# Mutating a nanobody against a DUF4251 protein

The target is a DUF4251 domain-containing protein from Mucilaginibacter: MSKTIKTFIFILSFFLATQLSYGQKQLLSYEDMKYLIENNLGKADTFMVAKGYTITKSNIKKKTRTYMATMQGGTKSSVEVRADGRKIFVEIDTDDISQYNMIHNSIAQFLVTSGTVPADIQSYNVKDLGMIYISINDTVPYSPIRKDYDIHLVADKNITSYN

The starting nanobody, numbered sequentially rather than by an antibody scheme: QVQLQESGGGLVQAGGSLRLSCAASGSIASAVQTGWYRQAPGKEREFVAAILRGGGTNYADSVKGRFTISRDNAKNTVYLQMNSLKPEDTAVYYCAVLLDDDTGGPYWGQGTQVTVSS

Modelled complex:
Amino acid sequence: MSKTIKTFIFILSFFLATQLSYGQKQLLSYEDMKYLIENNLGKADTFMVAKGYTITKSNIKKKTRTYMATMQGGTKSSVEVRADGRKIFVEIDTDDISQYNMIHNSIAQFLVTSGTVPADIQSYNVKDLGMIYISINDTVPYSPIRKDYDIHLVADKNITSYN
Amino acid sequence: QVQLQESGGGLVQAGGSLRLSCAASGSIASAVQTGWYRQAPGKEREFVAAILRGGGTNYADSVKGRFTISRDNAKNTVYLQMNSLKPEDTAVYYCAVLLDDDTGGPYWGQGTQVTVSS
């Protein structure tokens, strides 16, 4: 059994066992983002559907998939997986703060405090994964009712099996 | 591109069953995902069920255990078996086929009405 299959089985088994402890299966961890960049689109489709997402866009020429879920409480998450030349990108767009916290809390130690990124973008250099950029759509600081979080992973790994 | 035609809708009493069919004008064997959505008056279109190219299935919580999606690739047809129907299942049901092409989005049928009387 390949390392990826064993990892997926272990993650799925662990996820099922911890559902009683941690809540919604639709929340993606940074380890889930790692799974998406390490596997082909067919395995990504199976993984995301098992997490309660529906595939909403597919374009083989642009090498993209988009997945959507309506979360508990009516918030929504959109996940795009895209190959661009030699790199894989994963983008999570969400108005669910629990989804933001799931990612942010797991990568906080990798914060890049130097660089040229805009002040409203948080950048994380996550070892063995790649760069994660987080932006919060709060362009007006007046009492915003909702926030949109964009979590964008640019993977270290080159595309080797993205077909 | 593919054209889709739903059939099998109609009026049924609560507790009854219906089987919807969606016939495709071309092969759906390689479709990334084939599924059913529904839209009740005054509501947004909502996901019902889907089947992946590899055979995996997903259902909305509201229909899980009552509805079963299946497909027959030789006939280019996808089915939705609807059991234990409730008045809240009343909607127009749409077939959706997501191909791996450069359109990016699913192809939709024109819909079939399902009405469940109490």

Every structure and binding outcome here is a computed prediction, not a measurement.

## What does V32Y do in CDR1?

V32Y is predicted to weaken binding greatly. Valine packs against target I55 and R65, whereas the mutant finds no reliable pose. The ring may be too bulky here.

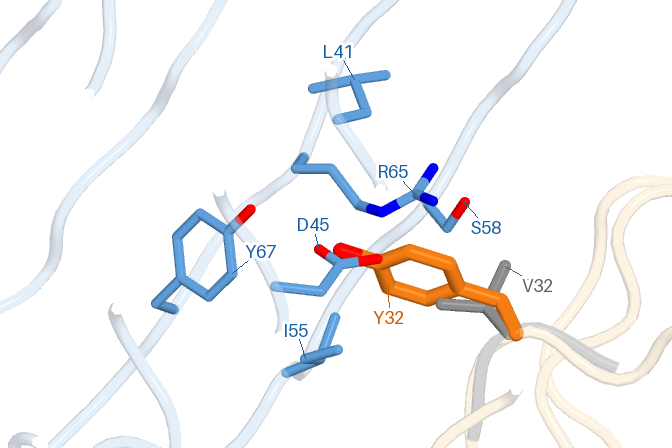
V32Y overlaid on the parent pose near target I55 and R65, with the old side chain gray, the new orange and target residues blue. Here and below, any dashes link polar atoms that lie close in one sampled model; the description keeps to bonds found in a majority of the models.

## How does D101H fare in CDR3?

Predicted binding is far weaker, with no dependable pose. D101 only grazes target S58, N59 and I60, so its contacts do not explain the loss.

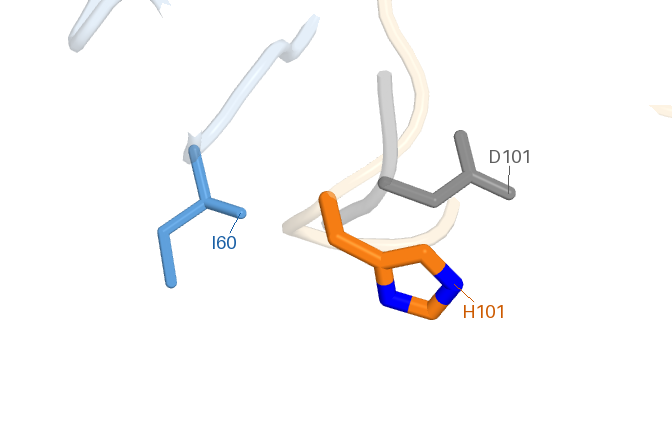
D101H overlaid on the parent pose near target I60.

## What follows from N58G in CDR2?

Predicted binding hardly changes, and the parent sequence stays. Asparagine packs against target V49 and hydrogen-bonds to the Y53 backbone, while glycine just brushes V49. Binder L52 also loses target I55. These contacts seem dispensable at this stage.

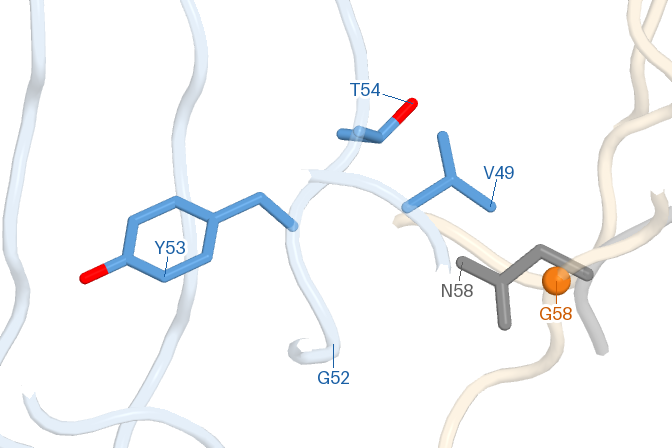
N58G beside target V49 and Y53.

## What happens with L98D in CDR3?

L98D is predicted to weaken binding sharply. Leucine rests against target I55, K57 and S58, but the mutant has no settled pose. Burying a charge in place of that hydrocarbon is probably costly.

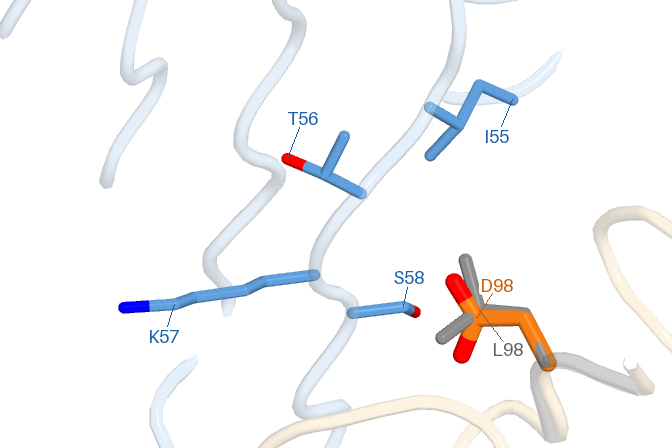
L98D overlaid on the parent pose near target I55, K57 and S58.

## What does G104D do in CDR3?

This mutation is predicted to strengthen binding and joins the parent sequence. Aspartate keeps glycine's backbone hydrogen bond with target S58, and adds packing against K57, a hydrogen bond to N59 and a salt bridge with K62. An acid appears to suit this lysine-rich stretch.

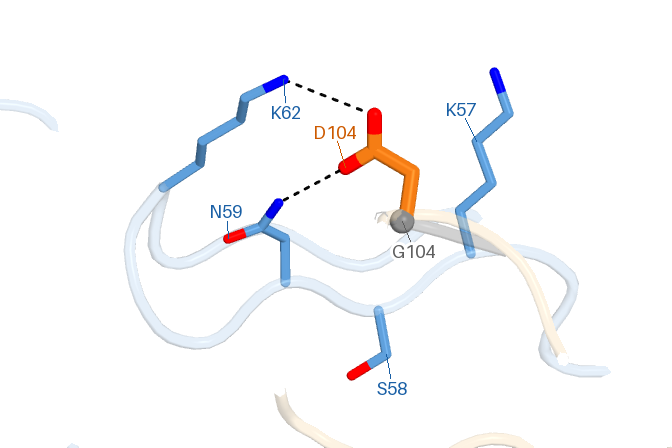
G104D among target K57, S58, N59 and K62.

## How does T57Y/L98R fare?

The pair is predicted to weaken binding severely, leaving no reliable pose. In CDR2, T57 only skims target V49, while L98 lies against I55, K57 and S58. Another charge at 98 is a plausible culprit, but the mutations are not separated.

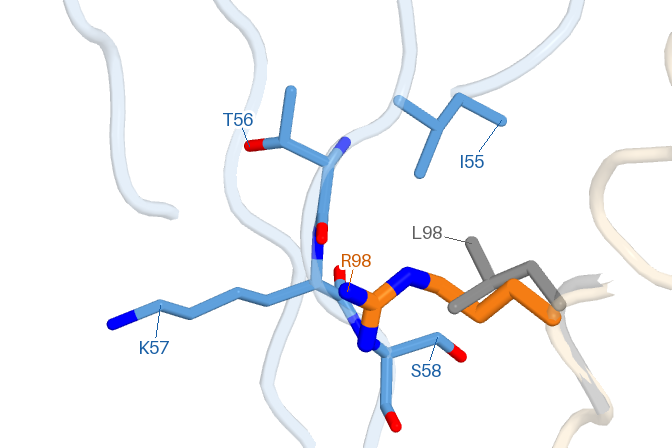
L98R overlaid on the parent pose near target I55, K57 and S58.

## What follows from V32P?

Predicted binding falls steeply. Valine now packs against target R65, whereas proline merely grazes D45, I55 and S58. Binder D101 also loses a backbone hydrogen bond with target I60, and D102 its packing against K61. Proline's rigid ring may distort CDR1 and disturb CDR3.

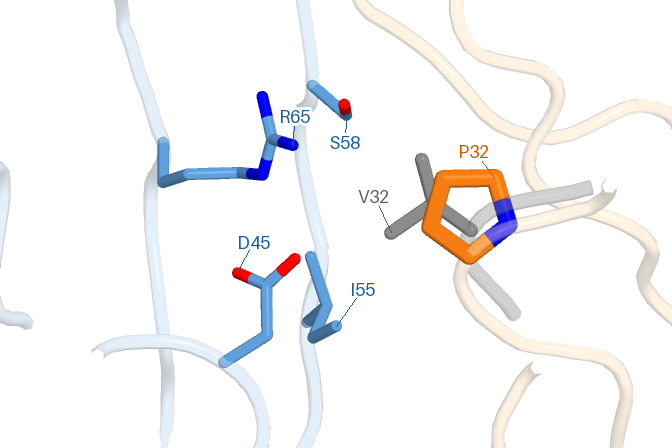
V32P near target D45, I55, S58 and R65.

## What happens with V32L?

V32L is predicted to strengthen binding and is carried forward. Leucine reaches target I55 as well as R65, probably filling the space better than valine. Binder N58 gains packing against target G52, and D100 gains packing and a backbone hydrogen bond with S58. Binder R53 no longer sits close to the like-charged R65, although D102 loses its packing against K61.

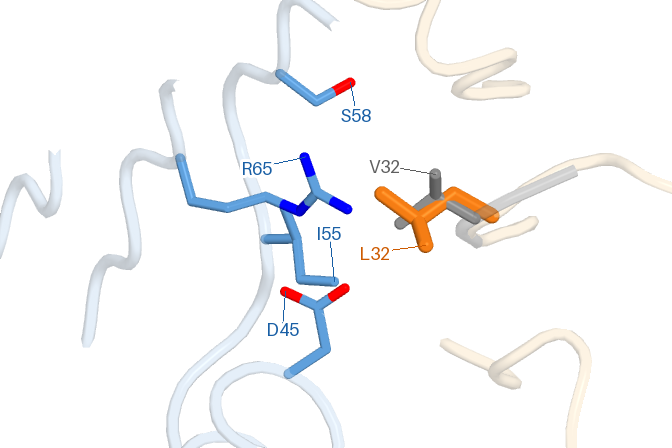
V32L beside target I55 and R65.

## What does L52S/D102E do?

Together these mutations are predicted to strengthen binding, and both enter the parent sequence. In CDR2, serine packs against target V49 as leucine does. In CDR3, the longer glutamate keeps the backbone hydrogen bond to target N59 and adds packing against K61.

Elsewhere, binder Q33 gains packing against target T54, N58 hydrogen-bonds to the V49 backbone, and L99's backbone bonds to S58. Binder K64 loses its proximity to the like-charged K25, but the L32 contact with target I55 and the E44 salt bridge with target K76 also disappear. Neither mutation can be credited alone.

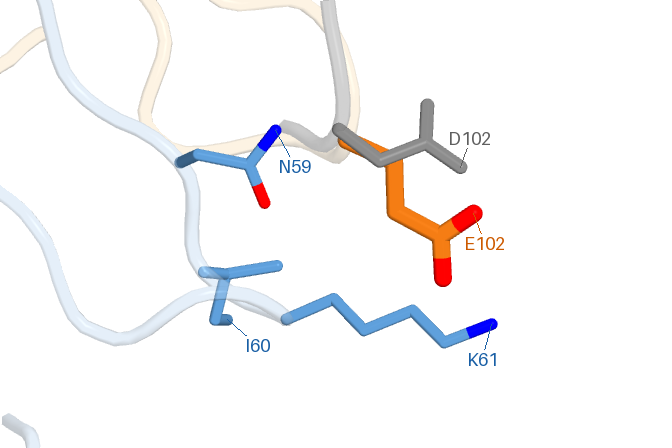
D102E beside target N59, I60 and K61.

## How does D100N fare in CDR3?

Predicted binding stays level, so the parent sequence is retained. Both residues pack against target I60 and hydrogen-bond to its backbone, while the salt bridge with R65 becomes a hydrogen bond. Shape and polarity seem to matter more than charge.

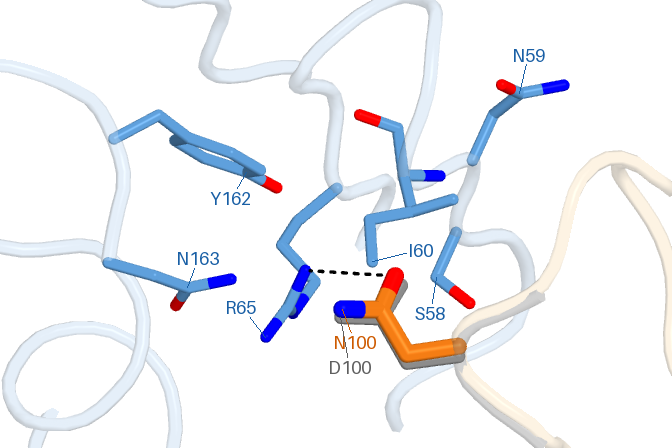
D100N near target I60 and R65.

## What follows from N58S?

N58S is predicted to weaken binding. Asparagine now hydrogen-bonds to the backbones of target V49 and Y53 and packs against G52, whereas serine only brushes V49, Y53 and T54. Since glycine was tolerated earlier, asparagine may matter more now that it makes additional contacts.

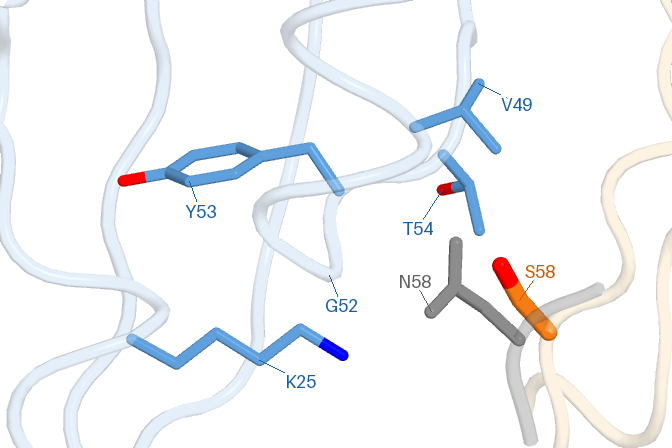
N58S near target V49, G52, Y53 and T54.

## What happens with L32V/D100P?

Predicted binding is much weaker, and no convincing pose emerges. The pair shortens the side chain lying against target R65 and removes the acid that engages I60 and R65. Valine supported a pose earlier, making proline the likelier cause, though it is not tried alone.

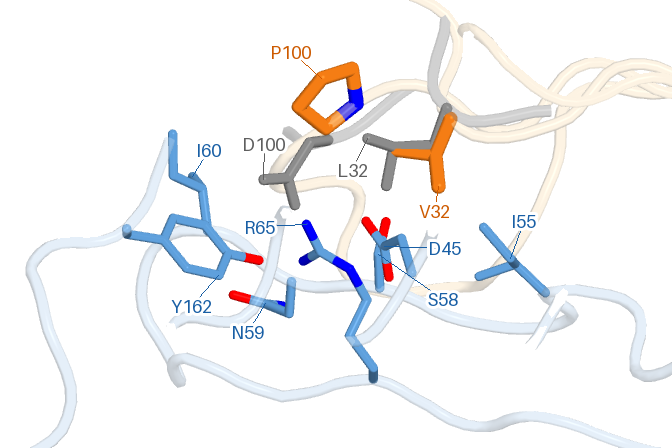
L32V/D100P overlaid on the parent pose near target I55, I60 and R65.

## What does G105E do in CDR3?

It leaves predicted binding about the same and is not kept. Glycine skims target T56, while glutamate packs against K57 and forms a salt bridge with it. The cost of shedding water may cancel that gain.

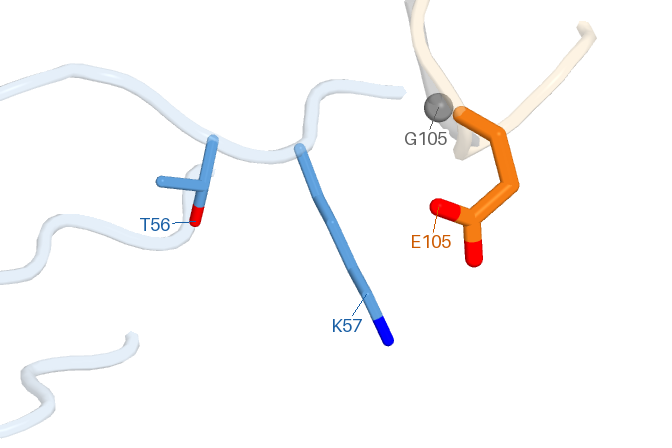
G105E beside target T56 and K57.

## How does L32F fare?

L32F is predicted to weaken binding greatly. The nanobody adopts another pose, in which position 32 leaves target R65 for I121, Y133, I134, S135, D150 and H152. As with tyrosine, the original site probably cannot fit the ring.

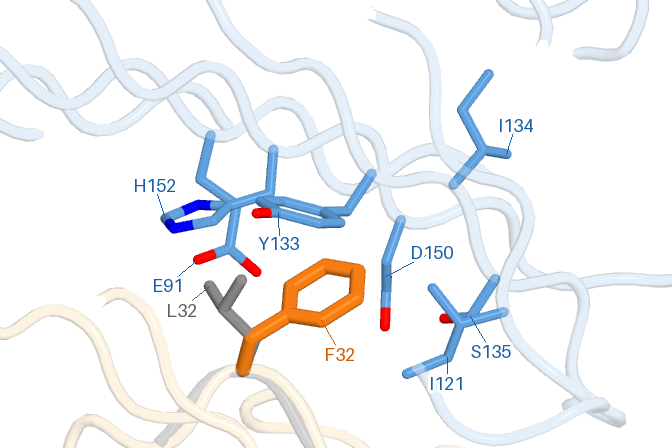
L32F near target I121, Y133 and H152, with the parent overlaid on the new pose.

## What follows from T103H in CDR3?

Predicted binding is essentially unchanged, and threonine stays. Both side chains only graze target S58 and N59, suggesting a peripheral position. Binder L99 loses its backbone hydrogen bond to S58 without evident cost.

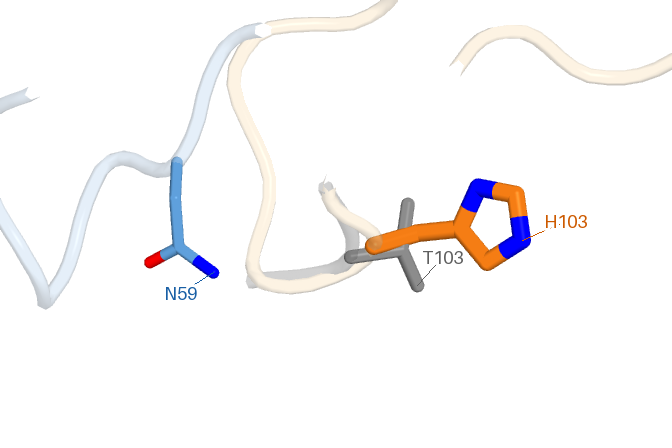
T103H near target N59.

## What happens with D100W?

The mutant is predicted to bind far more weakly and has no trustworthy pose. Tryptophan is probably too large to reproduce aspartate's polar contacts with target I60 and R65.

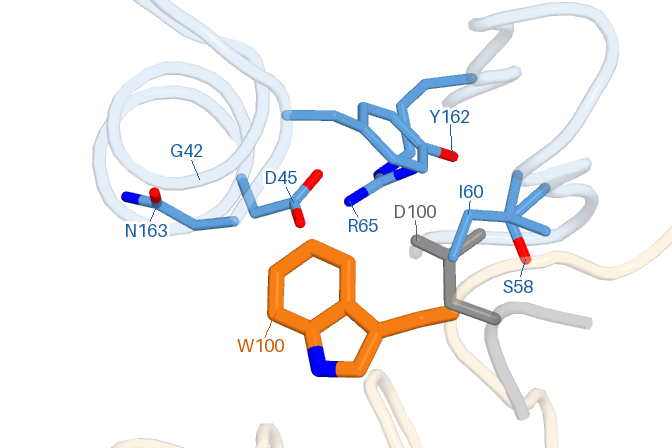
D100W overlaid on the parent pose near target I60 and R65.

## What does L32D do?

Predicted binding drops sharply, with no reliable pose. Leucine packs against target R65, which might seem to invite an acid. However, the site probably needs nonpolar packing, and nearby target D45 could repel aspartate.

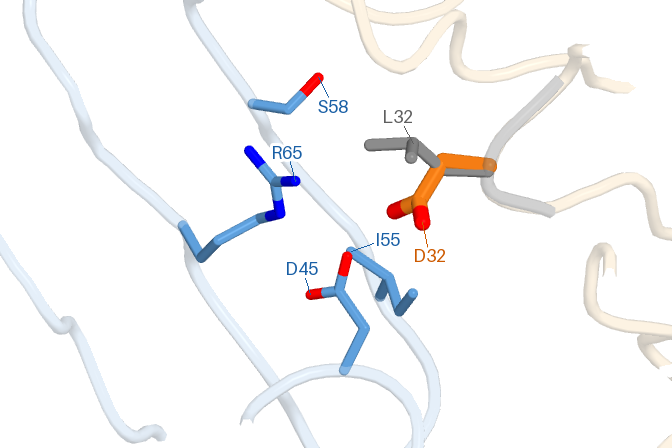
L32D overlaid on the parent pose near target D45, I55 and R65.

## How does D100I fare?

D100I is predicted to weaken binding severely. The pose changes, and isoleucine makes no consistent target contact. Its side chain cannot hydrogen-bond to target I60 or R65 as aspartate and asparagine do, which likely explains the loss.

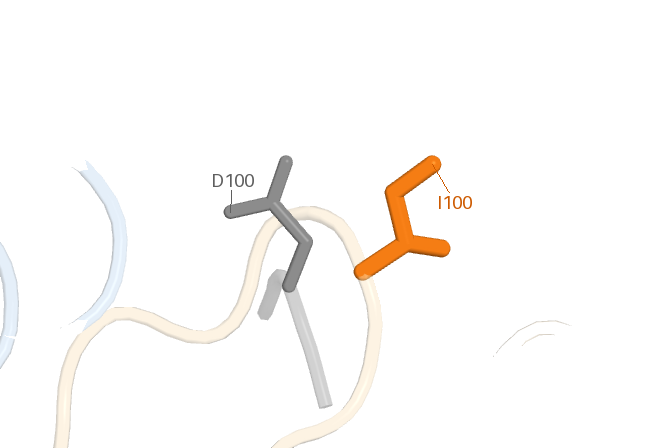
D100I, with the parent overlaid on the new pose.

## What the target wants from a binder

The best design carries V32L/L52S/D102E/G104D and is predicted to bind far more strongly than the starting nanobody, with a confidently modelled interface.

Its sequence is: QVQLQESGGGLVQAGGSLRLSCAASGSIASALQTGWYRQAPGKEREFVAAISRGGGTNYADSVKGRFTISRDNAKNTVYLQMNSLKPEDTAVYYCAVLLDDETDGPYWGQGTQVTVSS

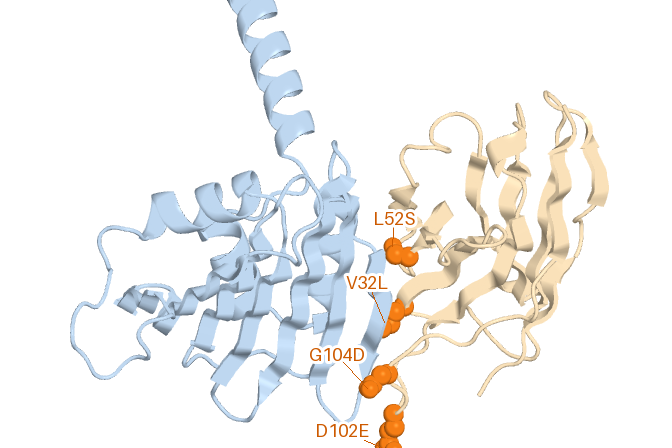
The final complex, with the target pale blue, the binder pale orange and mutated side chains as orange spheres.

The predictions favor a CDR3 that follows target S58, N59 and I60 through backbone hydrogen bonds. Within it, they favor leucine at 98 against target I55, K57 and S58, a compact polar aspartate or asparagine at 100 facing I60 and R65, and aspartate at 104 reaching N59 and K62. Binder D101 is worth retaining, while 103 and 105 tolerate the changes tried.

Outside CDR3, they favor a medium aliphatic side chain at 32, preferably leucine, against target R65, and asparagine at 58 bonding to the V49 and Y53 backbones. Binder S52 and E102, against target V49 and K61 respectively, are supported only as a pair. Binder Q33 contacts target T54 and I55, and framework F47 contacts T54, but neither is varied.

The predictions argue against aromatics, proline or aspartate at 32, serine at 58, aspartate and possibly arginine at 98, hydrophobic side chains at 100, and histidine at 101. An extra salt bridge alone does not guarantee stronger predicted binding.